# Fitting a nanobody to a staphylococcal transcription regulator

How do you grip a surface that mixes grease, charge and bare backbone? This site on a Staphylococcus transcription regulator has hydrophobic side chains, charges of both signs, and a loop whose backbone offers hydrogen bonds. A binder has to cover the oily parts without stranding polar groups away from water.

The target sequence, possibly just one domain of the protein: MCKAEINGIMNEYNVYQSKVIVAESYLIDHNKVEIGKIYKLNDGSEQFFKVERLKGVFAWGFRINSAEPEEGLPLALLKI

The starting nanobody (VHH): EVQLVESGGGLVQAGGSLRLSCVASGIDDGLKYMAWYRQPPGNERDWVATIDGDEKFYADSVKGRFTVSRDNAKNTLYLQMNSLEPEDTATYYCWDYRRRIWGQGTLVTVSS

Backbone model:
């Protein structure tokens, strides 16, 4: 594997991991995600996320232990 | 217009207790979505506790020592702080995380 292929593979790996998280979100039954419910995040942060609405494979809401603005998270990040 | 005013801060010795109050004005649907933060001198604001409806959440550093509560009849959010440590020294702020409104803060100093 040449240098260019190795660098390309590493970039594709990062993009692939992002795509895997989003793809996993398509496998989640949206009916199991409740609007208004608070979920622990499945990213090692031990943070909690309140779901305000669903849009595609993303849950939009805010973290209840951070003053950050509303954000969209792939459903695969929620511990359902 | 919604305003949040904290009170109850002061100087207390380590091991002591203190209760903070956050009085809200202009809220007509209760204090359902509230949090406490603290800012140690020279540092960023750190999350302390959240109350969301009847659910309560605490930072690991205060769990078992601090209790968040509210009295909707008085439009007041409370933070009961027990077994205080010098590391709890900070300005404490209440936060309405739905409306994104901060209080002005109340200083708590814990001496060793």
């Amino acid at each position: 594997m040449c240098k260019a292929e190795i660098n390309g593979i590493m970039n594709e790996y990062n993009v692939y991991q992002s795509k895997v998280i989003v793809a996993e979100s398509y496998l989640i039954d949206h009916n199991k995600v409740e609007i208004g419910k608070i979920y622990k995040l499945n990213d090692g942060s031990e943070q909690f996320f309140k779901v305000e609405r669903l849009k595609g494979v993303f849950a939009w809401g805010f973290r209840i232990n951070s003053a950050e603005p509303e954000e969209g998270l792939p459903l695969a990040l929620l511990k359902i | 217009e919604v305003q949040l005013v904290e009170s109850g801060g002061g100087l207390v010795q380590a091991g002591g207790s203190l209760r903070l109050s956050c009085v809200a004005s202009g809220i007509d649907d209760g204090l359902k979505y509230m949090a406490w933060y603290r800012q140690p001198p020279g540092n960023e604001r750190d999350w302390v506790a959240t109350i969301d409806g009847d659910e309560k959440f605490y930072a690991d550093s205060v769990k078992g020592r601090f209790t968040v509560s509210r009295d909707n009849a008085k439009n007041t959010l409370y933070l009961q702080m027990n077994s205080l440590e010098p590391e709890d020294t900070a300005t404490y702020y209440c936060w309405d995380y739905r409306r994104r409104i901060w209080g002005q803060g109340t200083l708590v100093t814990v001496s060793s």

Numbering runs sequentially along each chain, without an antibody scheme. All structures and binding outcomes here are computed, not measured.

The target presents I38, F48 and K50 on strands, with F62 and the stretch from I64 to E70 in loops. The nanobody's CDR2 meets the strands and I64, while its CDR3 and framework follow the loop. Every swap is in the nanobody, and each variant is compared with its parent, the best design so far.

## 1. What happens with D to S at position 52 and Y to L at position 97?

Result: The variant ranks lower. In the parent, D52 in CDR2 forms a salt bridge with target K50, and Y97 in CDR3 rests against target F62 and I64. The variant has no reliable pose, and losing either the charge or the ring could be responsible.

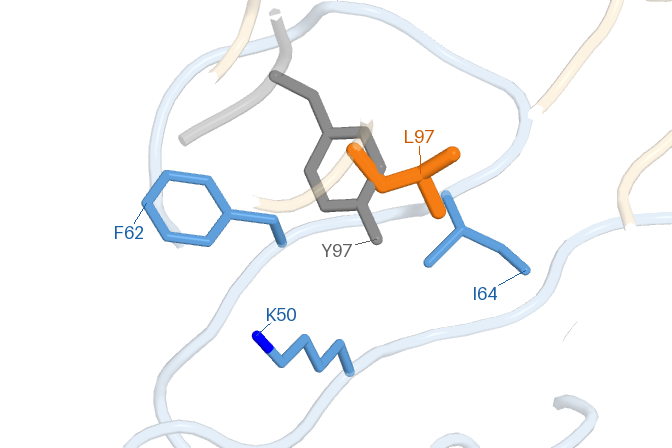
Y to L at position 97 near target K50, F62 and I64, with the old side chain gray, the new one orange and target residues blue. The close-ups each come from a single predicted structure, whose polar contacts are dashed; some don't hold up in repeat predictions, and the text doesn't count them.

## 2. How do D to W at position 52 and F to I at position 57 fare?

Result: Predicted binding is much weaker. These CDR2 swaps remove the acid facing target K50 and the ring covering target I38, F48 and I64. Tryptophan may also crowd the site, but no dependable pose emerges to show it.

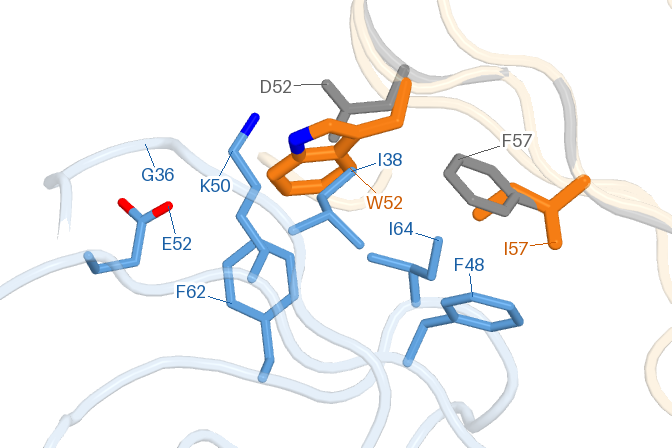
D to W at position 52 and F to I at position 57, overlaid on the parent's pose near target I38, F48, K50 and I64.

## 3. What does R to K at position 100 do?

Result: The swap is expected to hurt. In CDR3, R100 hydrogen-bonds to the backbone of target A67 and E68 and lies against P69. Lysine keeps the charge, yet the pose becomes uncertain, suggesting that arginine's broad, flat tip matters more than charge alone.

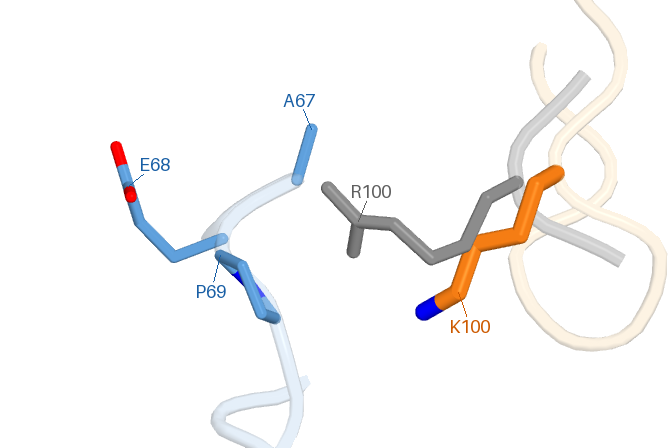
R to K at position 100, beside target A67, E68 and P69.

## 4. What about D to E at position 52 with R to M at position 100?

Result: The pair is predicted to be tolerated, ranking about level, and the parent stays. The nanobody docks differently, with M100 leaving the parent's loop contacts for target F48 and I64. The longer acid still pairs with target K50 but approaches the like charge of target E52. A similar rank can hide a different interface.

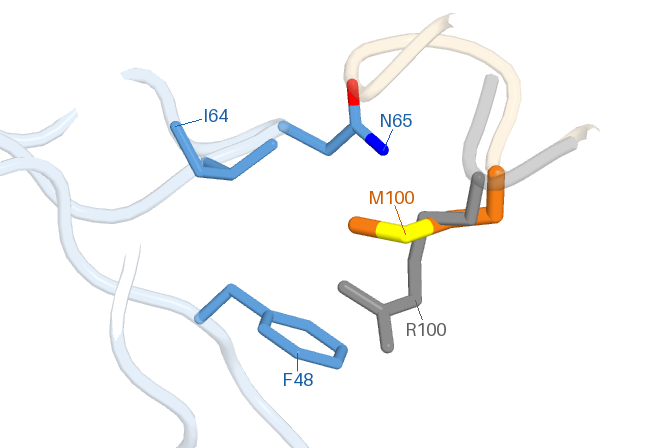
R to M at position 100 near target F48, I64 and N65, with the parent overlaid on the new pose.

## 5. Where do E to L at position 55 and R to N at position 98 lead?

Result: The variant ranks far lower and cannot be placed with confidence. The parent's E55, in CDR2, only grazes target I38. Its R98, in CDR3, touches target F62 and forms a salt bridge with target E52, despite sitting near target K50. Losing that bridge is a plausible cost, though neither swap is tested alone.

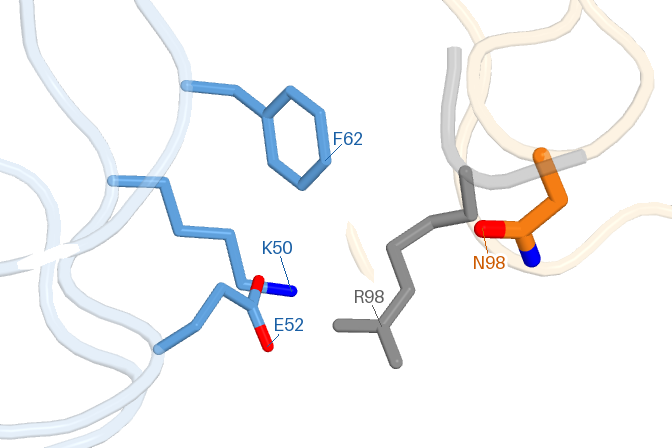
R to N at position 98, near target K50, E52 and F62.

## 6. What comes of Y to R at position 33 and T to S at position 50?

Result: Together they are computed to be strongly unfavorable, leaving the pose unresolved. Y33 in CDR1 just brushes target K50, so arginine might be repelled there. T50 in CDR2 touches target I64 and hydrogen-bonds to its backbone; serine keeps the hydroxyl but loses a methyl group.

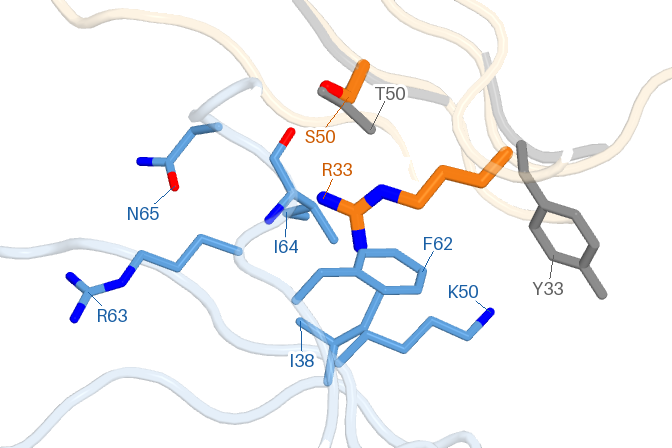
Y to R at position 33 and T to S at position 50, overlaid on the parent's pose near target K50, F62 and I64.

## 7. How about T to A at position 50 and R to I at position 100?

Result: Predicted binding falls sharply. Neither new side chain can make the hydrogen bonds that T50 and R100 form with the target backbone at I64, A67 and E68. Perhaps nothing compensates, but there is no trustworthy pose to inspect.

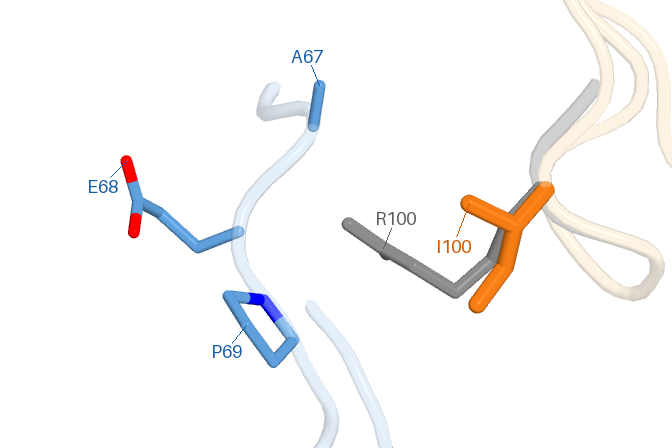
R to I at position 100, overlaid on the parent's pose beside target A67, E68 and P69.

## 8. What follows from Y to T at position 33 and R to F at position 100?

Result: This variant ranks higher and becomes the parent. Where tyrosine made only glancing contact, T33 hydrogen-bonds to target K50 and touches F62. F100 gives up arginine's backbone bonds and lies against target E68 and P69, a reasonable fit since aromatic rings stack well on proline. The nanobody's Y97 also gains a bond to the backbone of target I64, while framework Y37 loses its packing against target S66. Either swap could drive the gain.

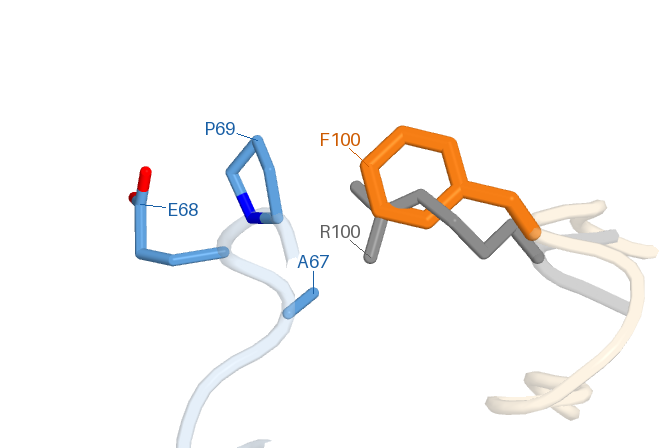
R to F at position 100, beside target A67, E68 and P69.

## 9. What is the effect of D to E at position 52 and F to Y at position 57?

Result: These modest changes are predicted to be very damaging, and no clear pose remains. One lengthens the acid paired with target K50; the other adds a hydroxyl to the ring facing target I38, F48 and I64. That polar group may be unwelcome. Glutamate is tolerated in variant 4, but in another pose, so it remains a suspect too.

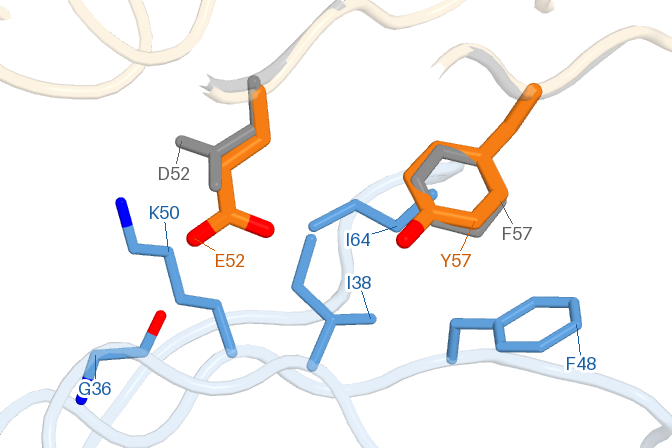
F to Y at position 57 and D to E at position 52, overlaid on the parent's pose near target I38, F48, K50 and I64.

## 10. What does Y to H at position 97 change?

Result: The swap is computed to be favorable and is carried forward. H97 keeps contact with target F62, trades I64 for A67, and moves its backbone hydrogen bond from target I64 to E68. The nanobody's Y37 settles against target S66 again. The smaller polar ring seems better placed to engage the loop.

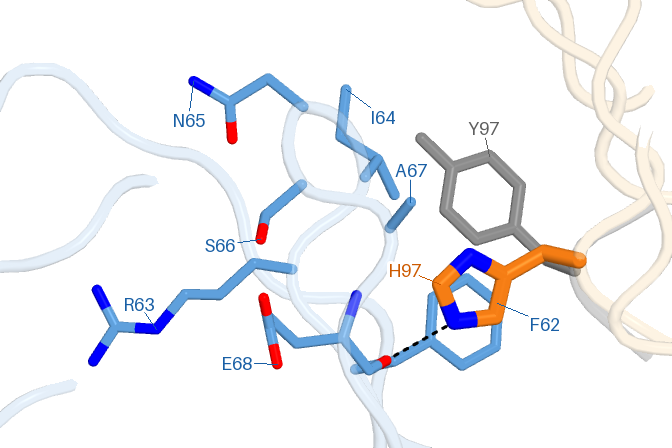
Y to H at position 97, near target F62, I64, A67 and E68.

## 11. How do H to F at position 97 and F to K at position 100 compare?

Result: They rank far below the parent. F97 touches target F62 and I64 but cannot make histidine's bond to the E68 backbone. K100 finds no lasting partner, abandoning target E68 and P69. Both swaps loosen the hold on one loop, which probably explains the drop.

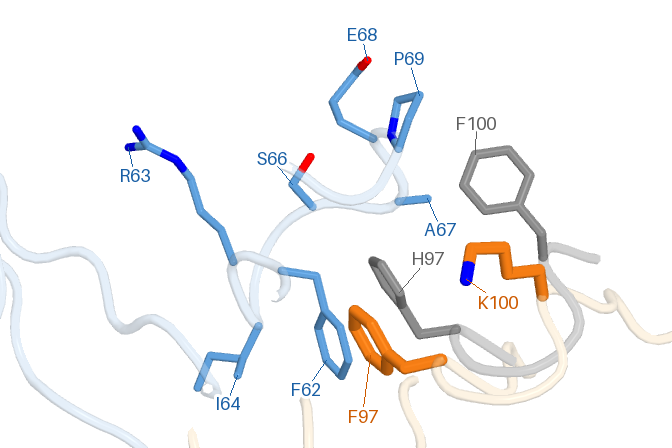
H to F at position 97 and F to K at position 100, near target F62, I64, E68 and P69.

## 12. What happens with T to V at position 33 and T to I at position 50?

Result: The pair is expected to hurt badly, and the docking is uncertain. In this parent, T33 touches target F62, with its earlier bond to target K50 no longer evident, while T50 still bonds to the I64 backbone. Both swaps keep threonine's branching but remove its hydroxyl, and their costs cannot be separated.

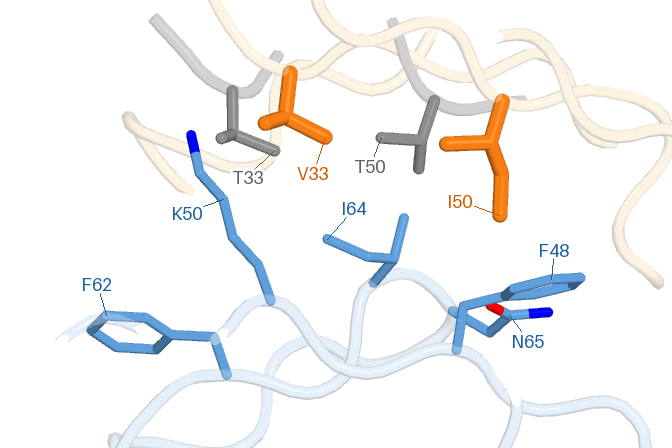
T to V at position 33 and T to I at position 50, near target K50, F62 and I64.

## 13. What about T to L at position 33?

Result: Predicted binding is weaker. Leucine reaches target K50 and I64 as well as F62, and the nanobody's R98 gains a salt bridge with target E52. However, H97 shifts from target F62 and A67 to I64, and D52 loses target I38. The extra bulk apparently unsettles its neighbors.

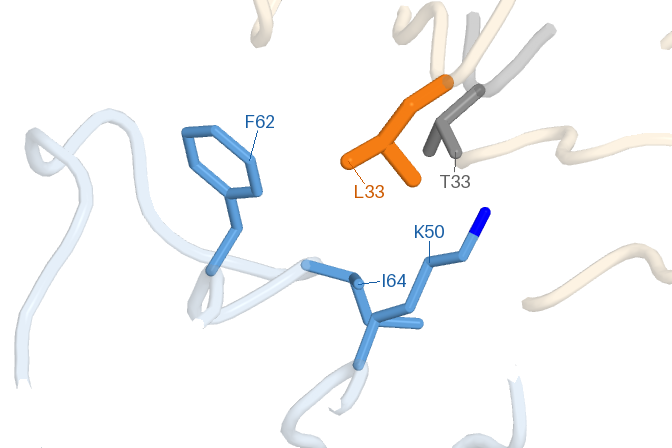
T to L at position 33, near target K50, F62 and I64.

## 14. How does F to I at position 57 fare alone?

Result: It ranks lower. Isoleucine meets the same target residues, I38, F48 and I64. Elsewhere the nanobody's E55 gains target I38, and F100 replaces H97 against target A67. These contacts don't explain the decline, though a flat ring may cover the patch better.

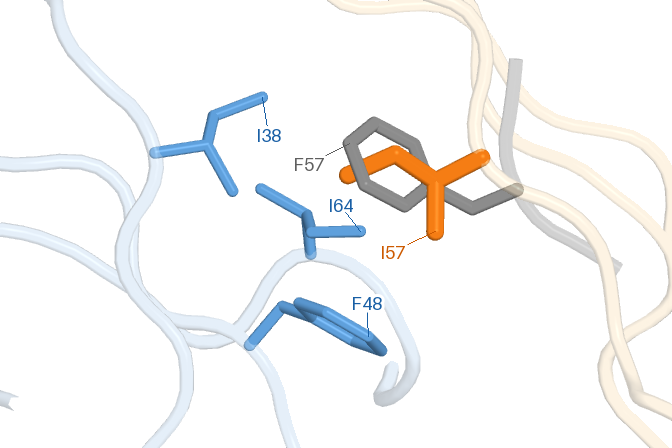
F to I at position 57, against target I38, F48 and I64.

## 15. Where do T to F at position 50 and H to R at position 97 lead?

Result: The combination is predicted to be advantageous and becomes the parent. F50 gives up the backbone bond to target I64 but covers both F62 and I64, a good chemical match for a ring. R97 drops target A67 while keeping F62 and the bond to the E68 backbone. There are apparent costs: the nanobody's K32 approaches the like charge of target K50, and Y37 and D52 lose packing against target S66 and I38, respectively. Neither swap can take sole credit.

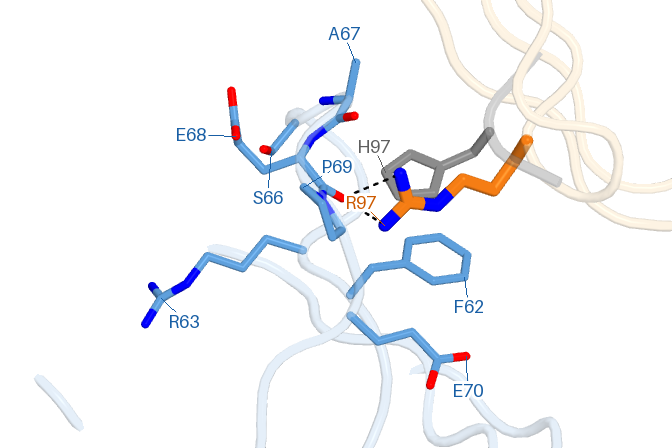
H to R at position 97, near target F62, A67 and E68.

## 16. What comes of F to I at position 57 and R to L at position 97?

Result: The variant ranks much lower, without a credible pose. The first swap removes the ring from target I38, F48 and I64, already unfavorable in variant 14. Leucine may compound this because it cannot make arginine's bond to the backbone of target E68.

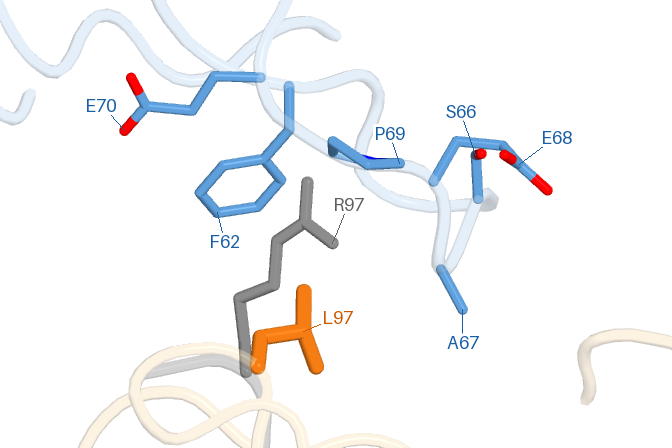
R to L at position 97, overlaid on the parent's pose near target F62, A67 and E68.

## 17. What does T to Q at position 33 do?

Result: The swap is computed to be unfavorable. Q33 keeps target F62 and adds a hydrogen bond to target E52, while the nanobody's K32 is no longer close to target K50. These changes look helpful, so the contacts leave the outcome unexplained.

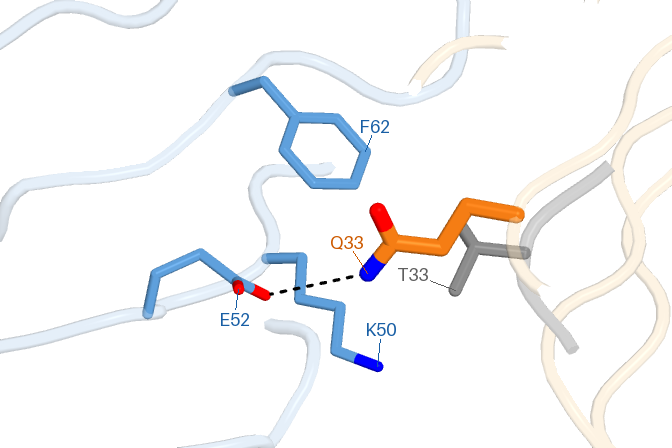
T to Q at position 33, near target K50, E52 and F62.

## 18. How about F to S at position 50 and D to F at position 52?

Result: Predicted binding is far weaker. S50 restores a bond to the backbone of target I64 but gives up the ring's packing. F52 covers target I38, F62 and I64, at the price of the salt bridge with K50. Moving the ring apparently cannot make up for these losses, even with the nanobody's K32 clear of that lysine.

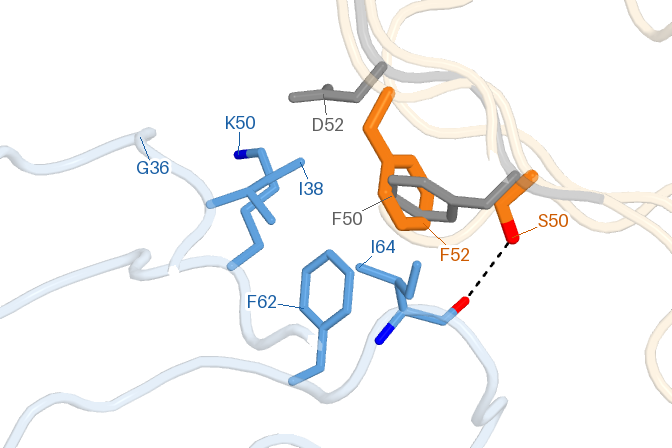
D to F at position 52 and F to S at position 50, near target I38, K50, F62 and I64.

## What this target wants from a binder

The best design is variant 15, which differs from the start at T33, F50, R97 and F100. It ranks far above the starting nanobody, and its predicted interface is moderately confident.

Its sequence: EVQLVESGGGLVQAGGSLRLSCVASGIDDGLKTMAWYRQPPGNERDWVAFIDGDEKFYADSVKGRFTVSRDNAKNTLYLQMNSLEPEDTATYYCWDRRRFIWGQGTLVTVSS

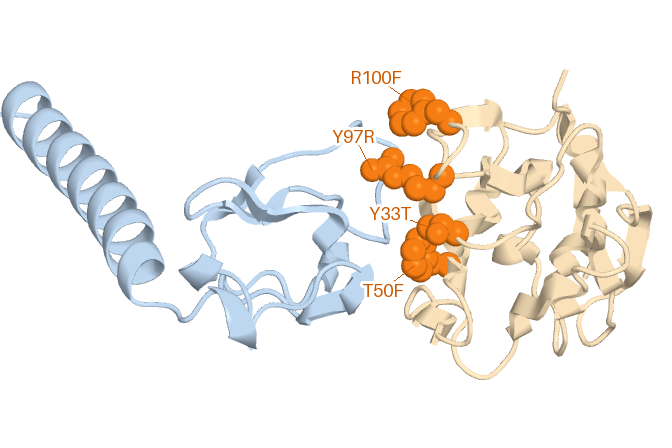
The whole final complex, with the target pale blue, the nanobody pale orange and side chains that differ from the start as orange spheres.

The predictions favor aromatic cover for the target's hydrophobic surface: nanobody F57 on target I38, F48 and I64, F50 on target F62 and I64, and F100 on target P69. Only F57 is supported by a single-swap comparison.

They also favor well-placed polar groups: aspartate at nanobody position 52 facing target K50, and histidine or arginine at 97 bonding to the backbone of target E68. At position 33, compact threonine beside target F62 beats leucine and glutamine. Y37, W47, W95 and W102, never varied, line the target loop from N65 to A67.

The predictions argue against lysine at 100, isoleucine at 57 and, on evidence from paired swaps, losing the acid at 52 or making 97 purely hydrophobic. Extra contacts alone are no guide, since they can come at a neighbor's expense.